The target is a bacterial DUF2249 domain-containing protein.

Target sequence: MSQAVTNDLDVRLLAPRDKHATIFARLLELTPGDALRIFNDHDPKPLQYQLQAEHAGEFSWEPEQQGPEEWIIRIRRVISAA

Starting binder sequence: NNIYIIFIIVKAKRGKEDLNIIKEKFINIAKKYVPDALVEAFIESDDEEAILYVFIKFENPNEKLVKSIKKLVEKLKKKGAKVRLTIR

Predicted complex (target, then binder):
């Protein structure tokens, strides 16, 4: 079995209008089982809610650090049973 | 018990729409029909655009809530706002 890969993305460097588009582009590129780990300066609640609404069951939300200065979230593409 | 989600994204050019007023309209609709719904709203902006995110999570179907949300969304689209609506 291959090892899961985690790719890092520091979203603090992105303009607010580009954050979600860039993150989603990276998430859709993931092989199932792999993850994107994001680094942010605040709790990325809008992103979390958008994933729940638009991609329910496709990604897991795995917080690694929850502030107060830095939020680190691992977002893993779920391996589909189908 | 089923979980229902309404998610709205409203994009407006900076200065074209008062997204705080629109935010309050969505919150008020949700609280009117489903007072115990989880309602979260966020506004993010840059030099060119502002974006309103509204998340409404509730149990038990509510046709009046859904209809009222759809009505407000269509009104915003007629005024030129870019709106995405997801209901699941």
């Amino acid at each position: 079995m291959s090892q899961a890969v985690t790719n890092d993305l520091d979203v603090r460097l992105l303009a607010p209008r580009d954050k979600h588009a860039t993150i989603f582009a990276r998430l859709l590129e993931l092989t199932p089982g792999d993850a994107l780990r994001i680094f942010n300066d605040h709790d990325p609640k809008p992103l979390q809610y958008q994933l729940q609404a638009e991609h329910a069951g496709e990604f897991s939300w795995e917080p690694e650090q929850q502030g107060p200065e830095e939020w680190i979230i691992r977002i893993r593409r779920v391996i589909s049973a189908a | 018990n089923n979980i229902y989600i309404i998610f709205i994204i409203v994009k407006a050019k900076r200065g074209k729409e008062d997204l705080n007023i629109i935010k309050e309209k969505f919150i008020n609709i949700a609280k009117k029909y489903v007072p115990d719904a989880l309602v979260e709203a966020f506004i993010e902006s840059d030099d060119e655009e502002a974006i309103l995110y509204v998340f409404i999570k509730f149990e038990n179907p509510n046709e009046k809530l859904v209809k009222s949300i759809k009505k407000l969304v269509e009104k915003l689209k007629k005024k030129g706002a870019k709106v995405r609506l997801t209901i699941r």

All structures and binding effects described here are computed predictions, not measurements.

## Mutant 1

Would you keep the D46T/E48R/F55D mutant or drop it? Binder D46 and E48 form salt bridges with target R17, and D46 also touches target P16. Binder F55 rests against target Y49 and Q52.

Result: Drop it; predicted binding suffers greatly. No reliable bound arrangement emerges. Placing a positive charge near the target's arginine and an acid where a ring lay could both be costly, though the swaps cannot be judged separately.

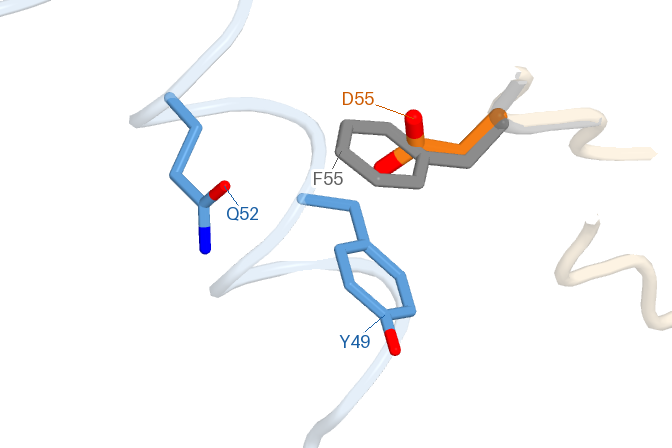
F55D near target Y49 and Q52, with the mutant overlaid on the earlier pose (old side chain gray, new one orange, target residues blue). Dashes in these pictures mark polar contacts in a single prediction; the text goes by what most predictions agree on, which may be fewer bonds.

## Mutant 2

What does F7S/F42A/F55V do to affinity? These binder phenylalanines all touch target Y49. F7 also meets target Q50 and A53, F42 meets K45 and P46, and F55 meets Q52.

Result: It sharply reduces predicted affinity, and the binder's placement becomes uncertain. Together, the smaller side chains probably remove too much of the nonpolar surface that covers the target helix.

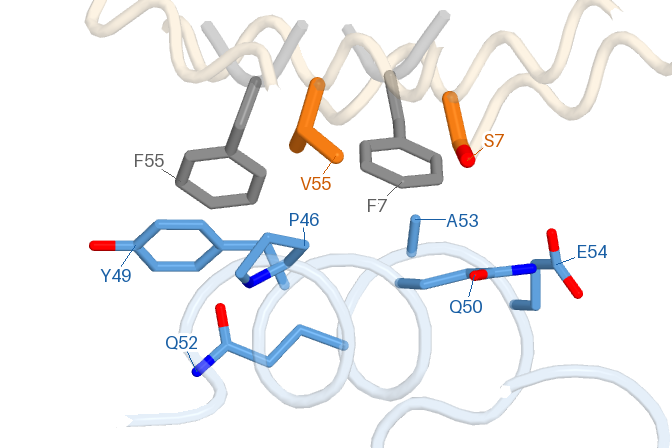
F7S and F55V with target P46, Y49, Q50, Q52, A53 and E54.

## Mutant 3

How would you rate F42L/S45V/F55Y? Binder F42 lies against target K45, P46 and Y49, S45 grazes target P16, and F55 contacts target Y49 and Q52.

Result: Very harmful, by prediction. Binder L42 reaches only target P46, V45 still grazes P16, and Y55 keeps Y49 while hydrogen bonding to Q52. Thinner packing or a poorly suited hydroxyl may contribute, but these modest changes do not readily explain so large a loss.

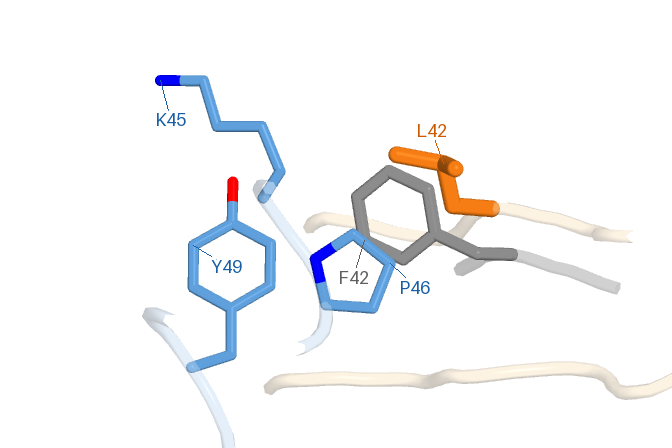
F42L beside target K45, P46 and Y49.

## Mutant 4

Suppose K11L were introduced. What would happen to binding? K11, on the binder's first strand, has no lasting contact with the target.

Result: It is predicted to improve, and this mutant becomes the best design so far. L11 makes no lasting contact either, but binder E44 gains a salt bridge to target K19 and a hydrogen bond to target H42, while binder E49 pairs with target R17. The effect seems indirect: leucine may settle the sheet, or losing a positive charge may favor approach to a basic patch.

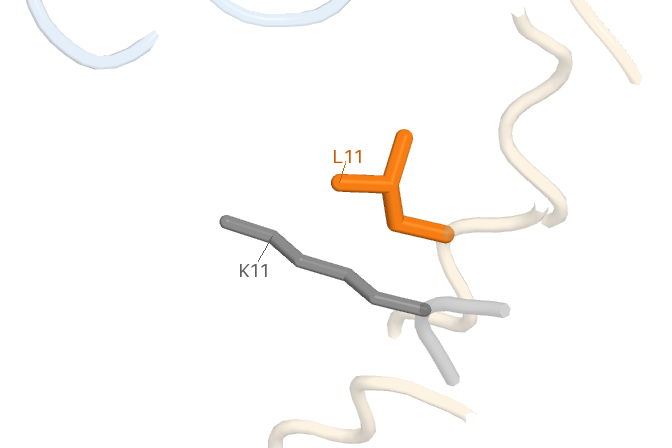
K11L, with no target residue close enough to draw.

## Mutant 5

Would you keep or drop E40D, added on top of K11L? E40, on the binder's second strand, leans against target Y49.

Result: Keep it; predicted binding improves, making this the best design so far. D40 still touches target Y49 and now hydrogen bonds to it, and binder I51 gains contact with target R17. Aspartate carries the same charge on a shorter arm, which probably positions it better for the tyrosine hydroxyl.

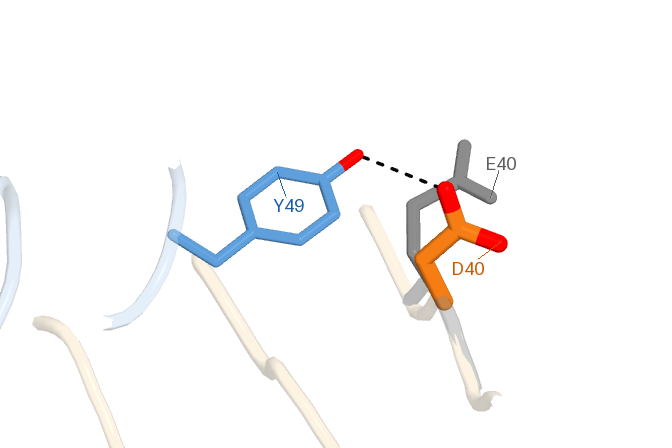
E40D beside target Y49.

## Mutant 6

What does F7Y/F42V/E44Y do to affinity? Binder F7 covers target Y49, Q50 and A53, and F42 covers target K45, P46 and Y49. Binder E44 pairs with target K19 and hydrogen bonds to target H42.

Result: It greatly reduces predicted affinity. Y7 keeps the old contacts and adds a hydrogen bond to the backbone of target P46, while V42 touches only P46. Y44 lies against target H42 and P46 and bonds to the backbone of target D43. Binder I51 loses target R17. The new bonds may not repay the loss of E44's pairings or the burial of a hydroxyl at position 7.

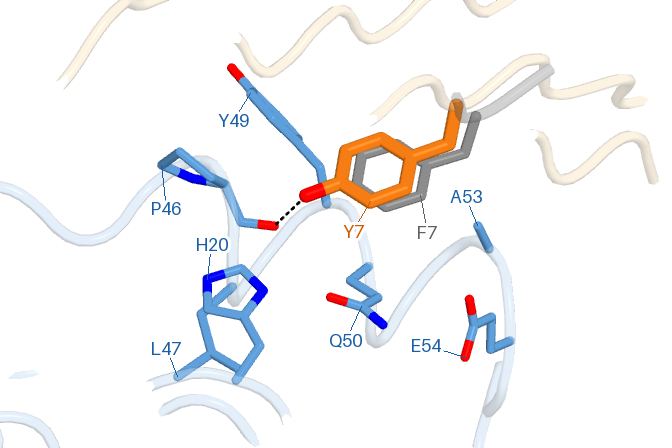
F7Y among target H20, P46, L47, Y49, Q50, A53 and E54.

## Mutant 7

How would you rate L38F/F42V/E49T? Binder L38 just brushes target Y49, F42 contacts target K45, P46 and Y49, and E49 lies along target R17 in a salt bridge.

Result: Beneficial, by prediction; these swaps join K11L/E40D in the best design so far. F38 sits against target Y49, V42 retains only P46, T49 merely brushes R17, and binder I51 loses R17. The new ring may make up for the one removed, although no swap is isolated. Since F42V also appears in mutant 6, its accompanying swaps seem to matter greatly.

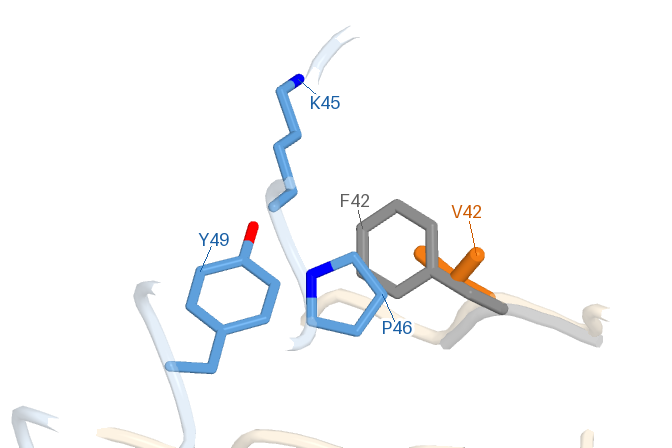
F42V beside target K45, P46 and Y49.

## Mutant 8

Suppose F7Y/S45M/R84P were introduced. How would binding respond? Binder F7 rests on target Y49, Q50 and A53, S45 skims target P16, and R84 forms a salt bridge with target E54.

Result: It is predicted to weaken greatly. Y7 again keeps its contacts and bonds to the backbone of target P46, but neither M45 nor P84 holds on to the target. Proline removes the salt bridge and may distort the binder's fourth strand. F7Y, shared with mutant 6, is also a suspect.

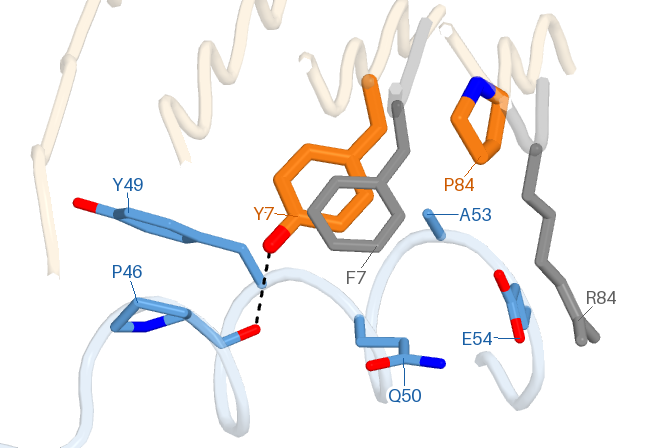
F7Y and R84P with target P46, Y49, Q50, A53 and E54.

## Mutant 9

Would you keep or drop K71E? K71, in the binder's second helix, has no regular contact with the target.

Result: Either way; predicted binding hardly shifts, and the swap is not carried forward. E71 also stays clear of the target, which probably explains why reversing the charge matters little. The salt bridge from binder D46 to target R17 disappears without evident cost.

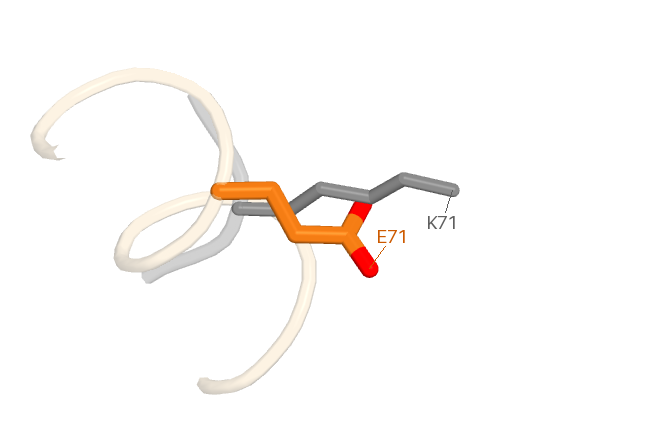
K71E, with no target residue near enough to show.

## Mutant 10

What does T49V/F55Y/R88L do to affinity? Binder T49 brushes target R17, F55 lies against target Y49 and Q52, and R88 rests on target A53.

Result: It reduces predicted affinity. V49 makes fuller contact with target R17, and Y55 keeps target Y49 and hydrogen bonds to Q52. L88 only skims target Q52, A53 and A56, and binder D46 loses its salt bridge to R17. F55Y recurs from mutant 3, hinting that its hydroxyl is unhelpful, though the other swaps may share the blame.

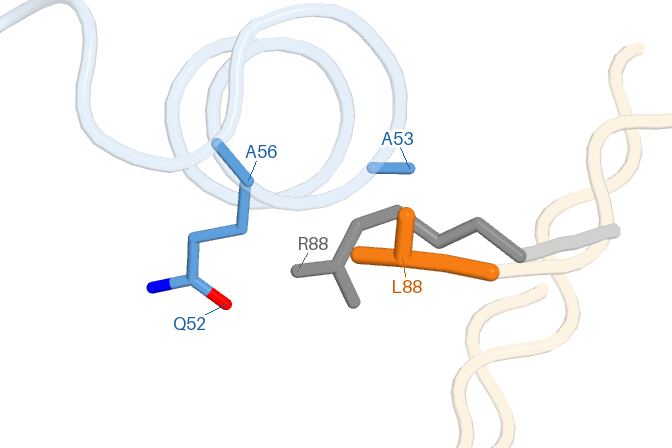
R88L near target Q52, A53 and A56.

## Mutant 11

How would you rate E17I? Binder E17, in the first helix, makes no sustained contact with the target.

Result: Neutral, by prediction, and it is not retained. I17 makes no sustained contact either, so trading an acid for a nonpolar side chain here probably leaves the interface undisturbed.

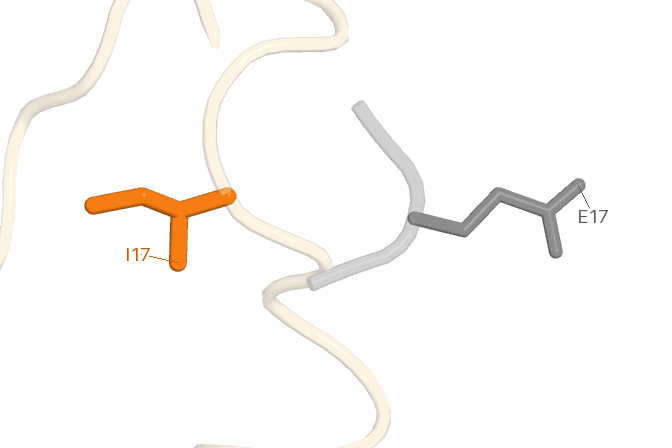
E17I, with the old binder overlaid on the new pose and no target residue within drawing range.

## Mutant 12

Suppose V42P/E48K/F55V were introduced. What would happen to binding? Binder V42 touches target P46, E48 forms a salt bridge with target R17, and F55 contacts target Y49 and Q52.

Result: It is predicted to weaken. P42 touches target P46 and Y49, V55 keeps only Y49, and neither K48 nor D46 pairs with target R17. Elsewhere, binder E44 meets target P46, binder K57 hydrogen bonds to target Q52, and binder R88 reaches target A56. These gains apparently cannot offset the lost charge pairing, the smaller side chain at 55, or possible strain from proline in a strand.

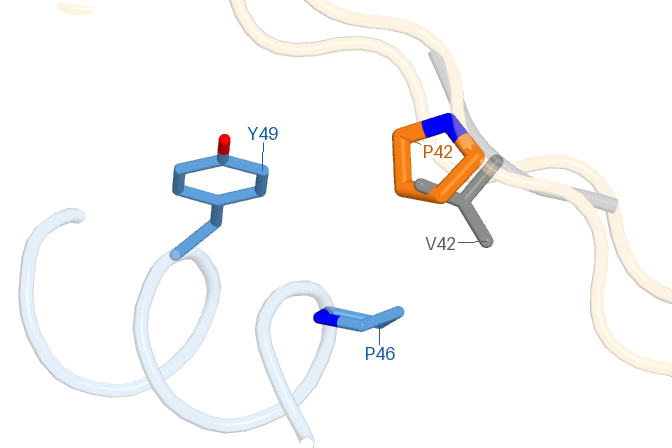
V42P beside target P46 and Y49.

## Mutant 13

Would you keep or drop E44A/T49A/Y53N? Binder E44 hydrogen bonds to target H42, T49 lightly touches target R17, and Y53 nestles against target H20 and P46.

Result: Drop it; predicted binding suffers badly, and no dependable complex emerges. Alanine cannot make E44's side-chain hydrogen bond, and asparagine lacks tyrosine's broad ring. Either loss could be responsible, and a role for T49A is not excluded.

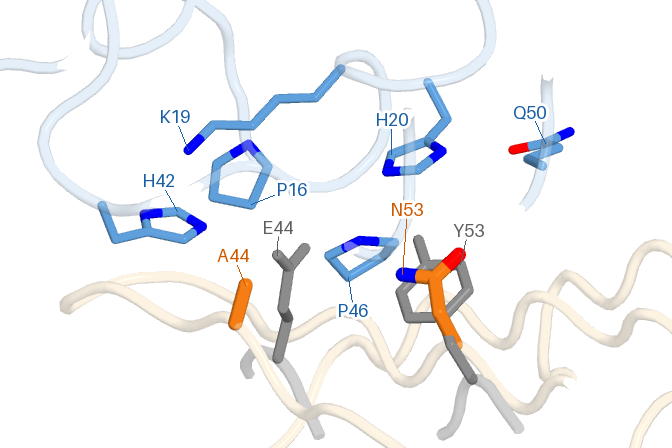
Y53N and E44A with target P16, K19, H20, H42, P46 and Q50.

## Mutant 14

What does I87V do to affinity? I87, on the binder's fourth strand, has no persistent contact with the target.

Result: It leaves predicted affinity about the same and is not adopted. V87 stays off the target too, and valine probably suits the strand much as isoleucine does. Binder D46 again loses its salt bridge to target R17 at no apparent cost.

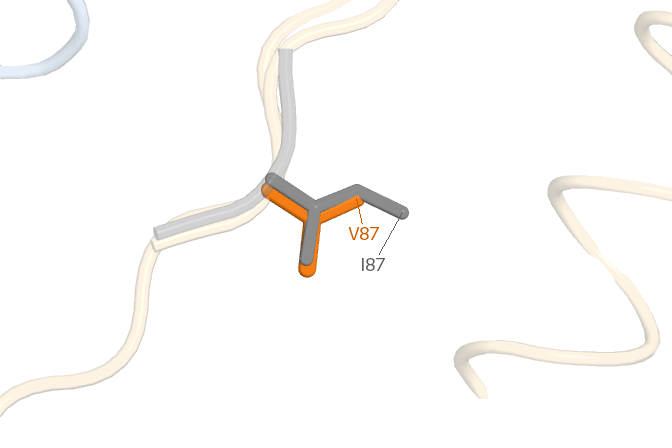
I87V, with no target residue close enough to appear.

## Mutant 15

How would you rate D46N? D46, in a binder loop, touches target P16 and forms a salt bridge with target R17.

Result: Harmful, by prediction. N46 keeps target P16 but has no charge to pair with R17, and binder E48 loses its bridge to R17 as well. Mutants 9 and 14 tolerate losing the D46 bridge alone, so what probably matters is that the loop stays acidic enough to hold the arginine.

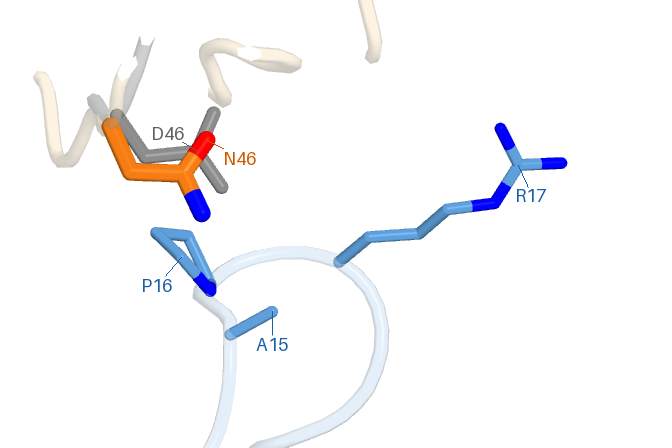
D46N beside target A15, P16 and R17.

## Mutant 16

Suppose R88N were introduced. How would binding respond? R88, the binder's last residue, lies against target A53.

Result: Little change is predicted, and the swap is not kept. N88 hydrogen bonds to the backbone of target A53, perhaps compensating for the lost packing. A positive charge seems unnecessary here.

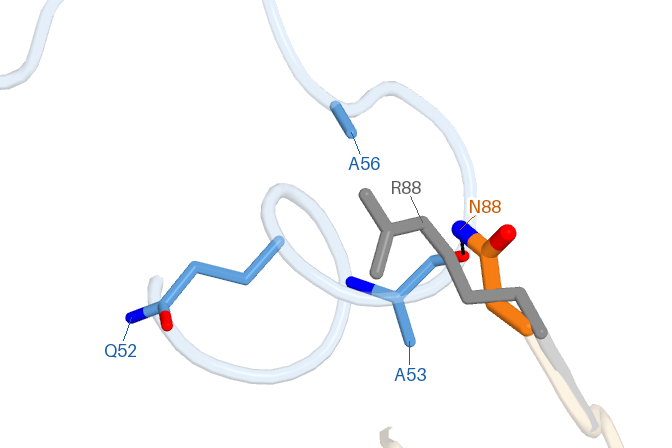
R88N near target Q52, A53 and A56.

## What the target favors

The best design overall is mutant 7, carrying K11L/L38F/E40D/F42V/E49T. Its predicted binding is far better than that of the starting design, and its interface is modelled with confidence.

Final binder sequence: NNIYIIFIIVLAKRGKEDLNIIKEKFINIAKKYVPDAFVDAVIESDDETAILYVFIKFENPNEKLVKSIKKLVEKLKKKGAKVRLTIR

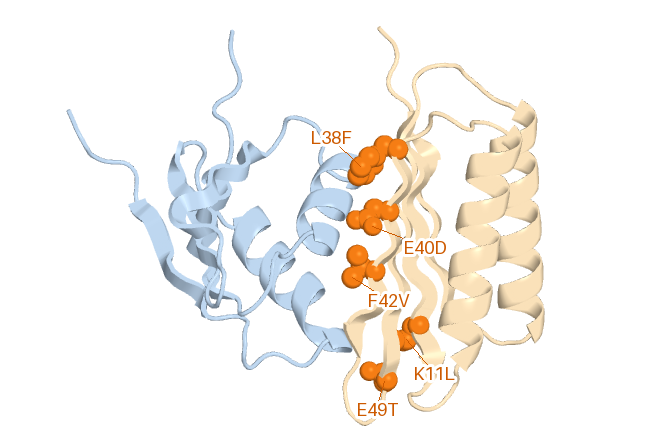
The final complex, with the target pale blue, the binder pale orange and side chains that differ from the start as orange spheres.

The predictions favor a largely nonpolar, aromatic sheet face over the target helix bearing P46, Y49 and A53. Binder F7, F38 and F55 surround target Y49, and a short acid at binder position 40 hydrogen bonds to it. Binder Y53 covers target H20 and P46, with valine sufficient at 42 in this setting, while binder I5, T86 and R88 meet target A53.

Around this patch, the predictions favor complementary polar groups: acids at binder 46 and 48 for target R17, glutamate at 44 for target H42, and arginine at 84 for target E54. Away from the interface, leucine is preferred to lysine at binder 11, while the swaps tried at 17, 71 and 87 matter little.

They disfavor neutralizing or reversing the acidic loop's charge. They also caution against shrinking the binder's rings at 7, 53 and 55, adding hydroxyls at 7 or 55, and putting proline in its strands, although those changes are tested only in combinations.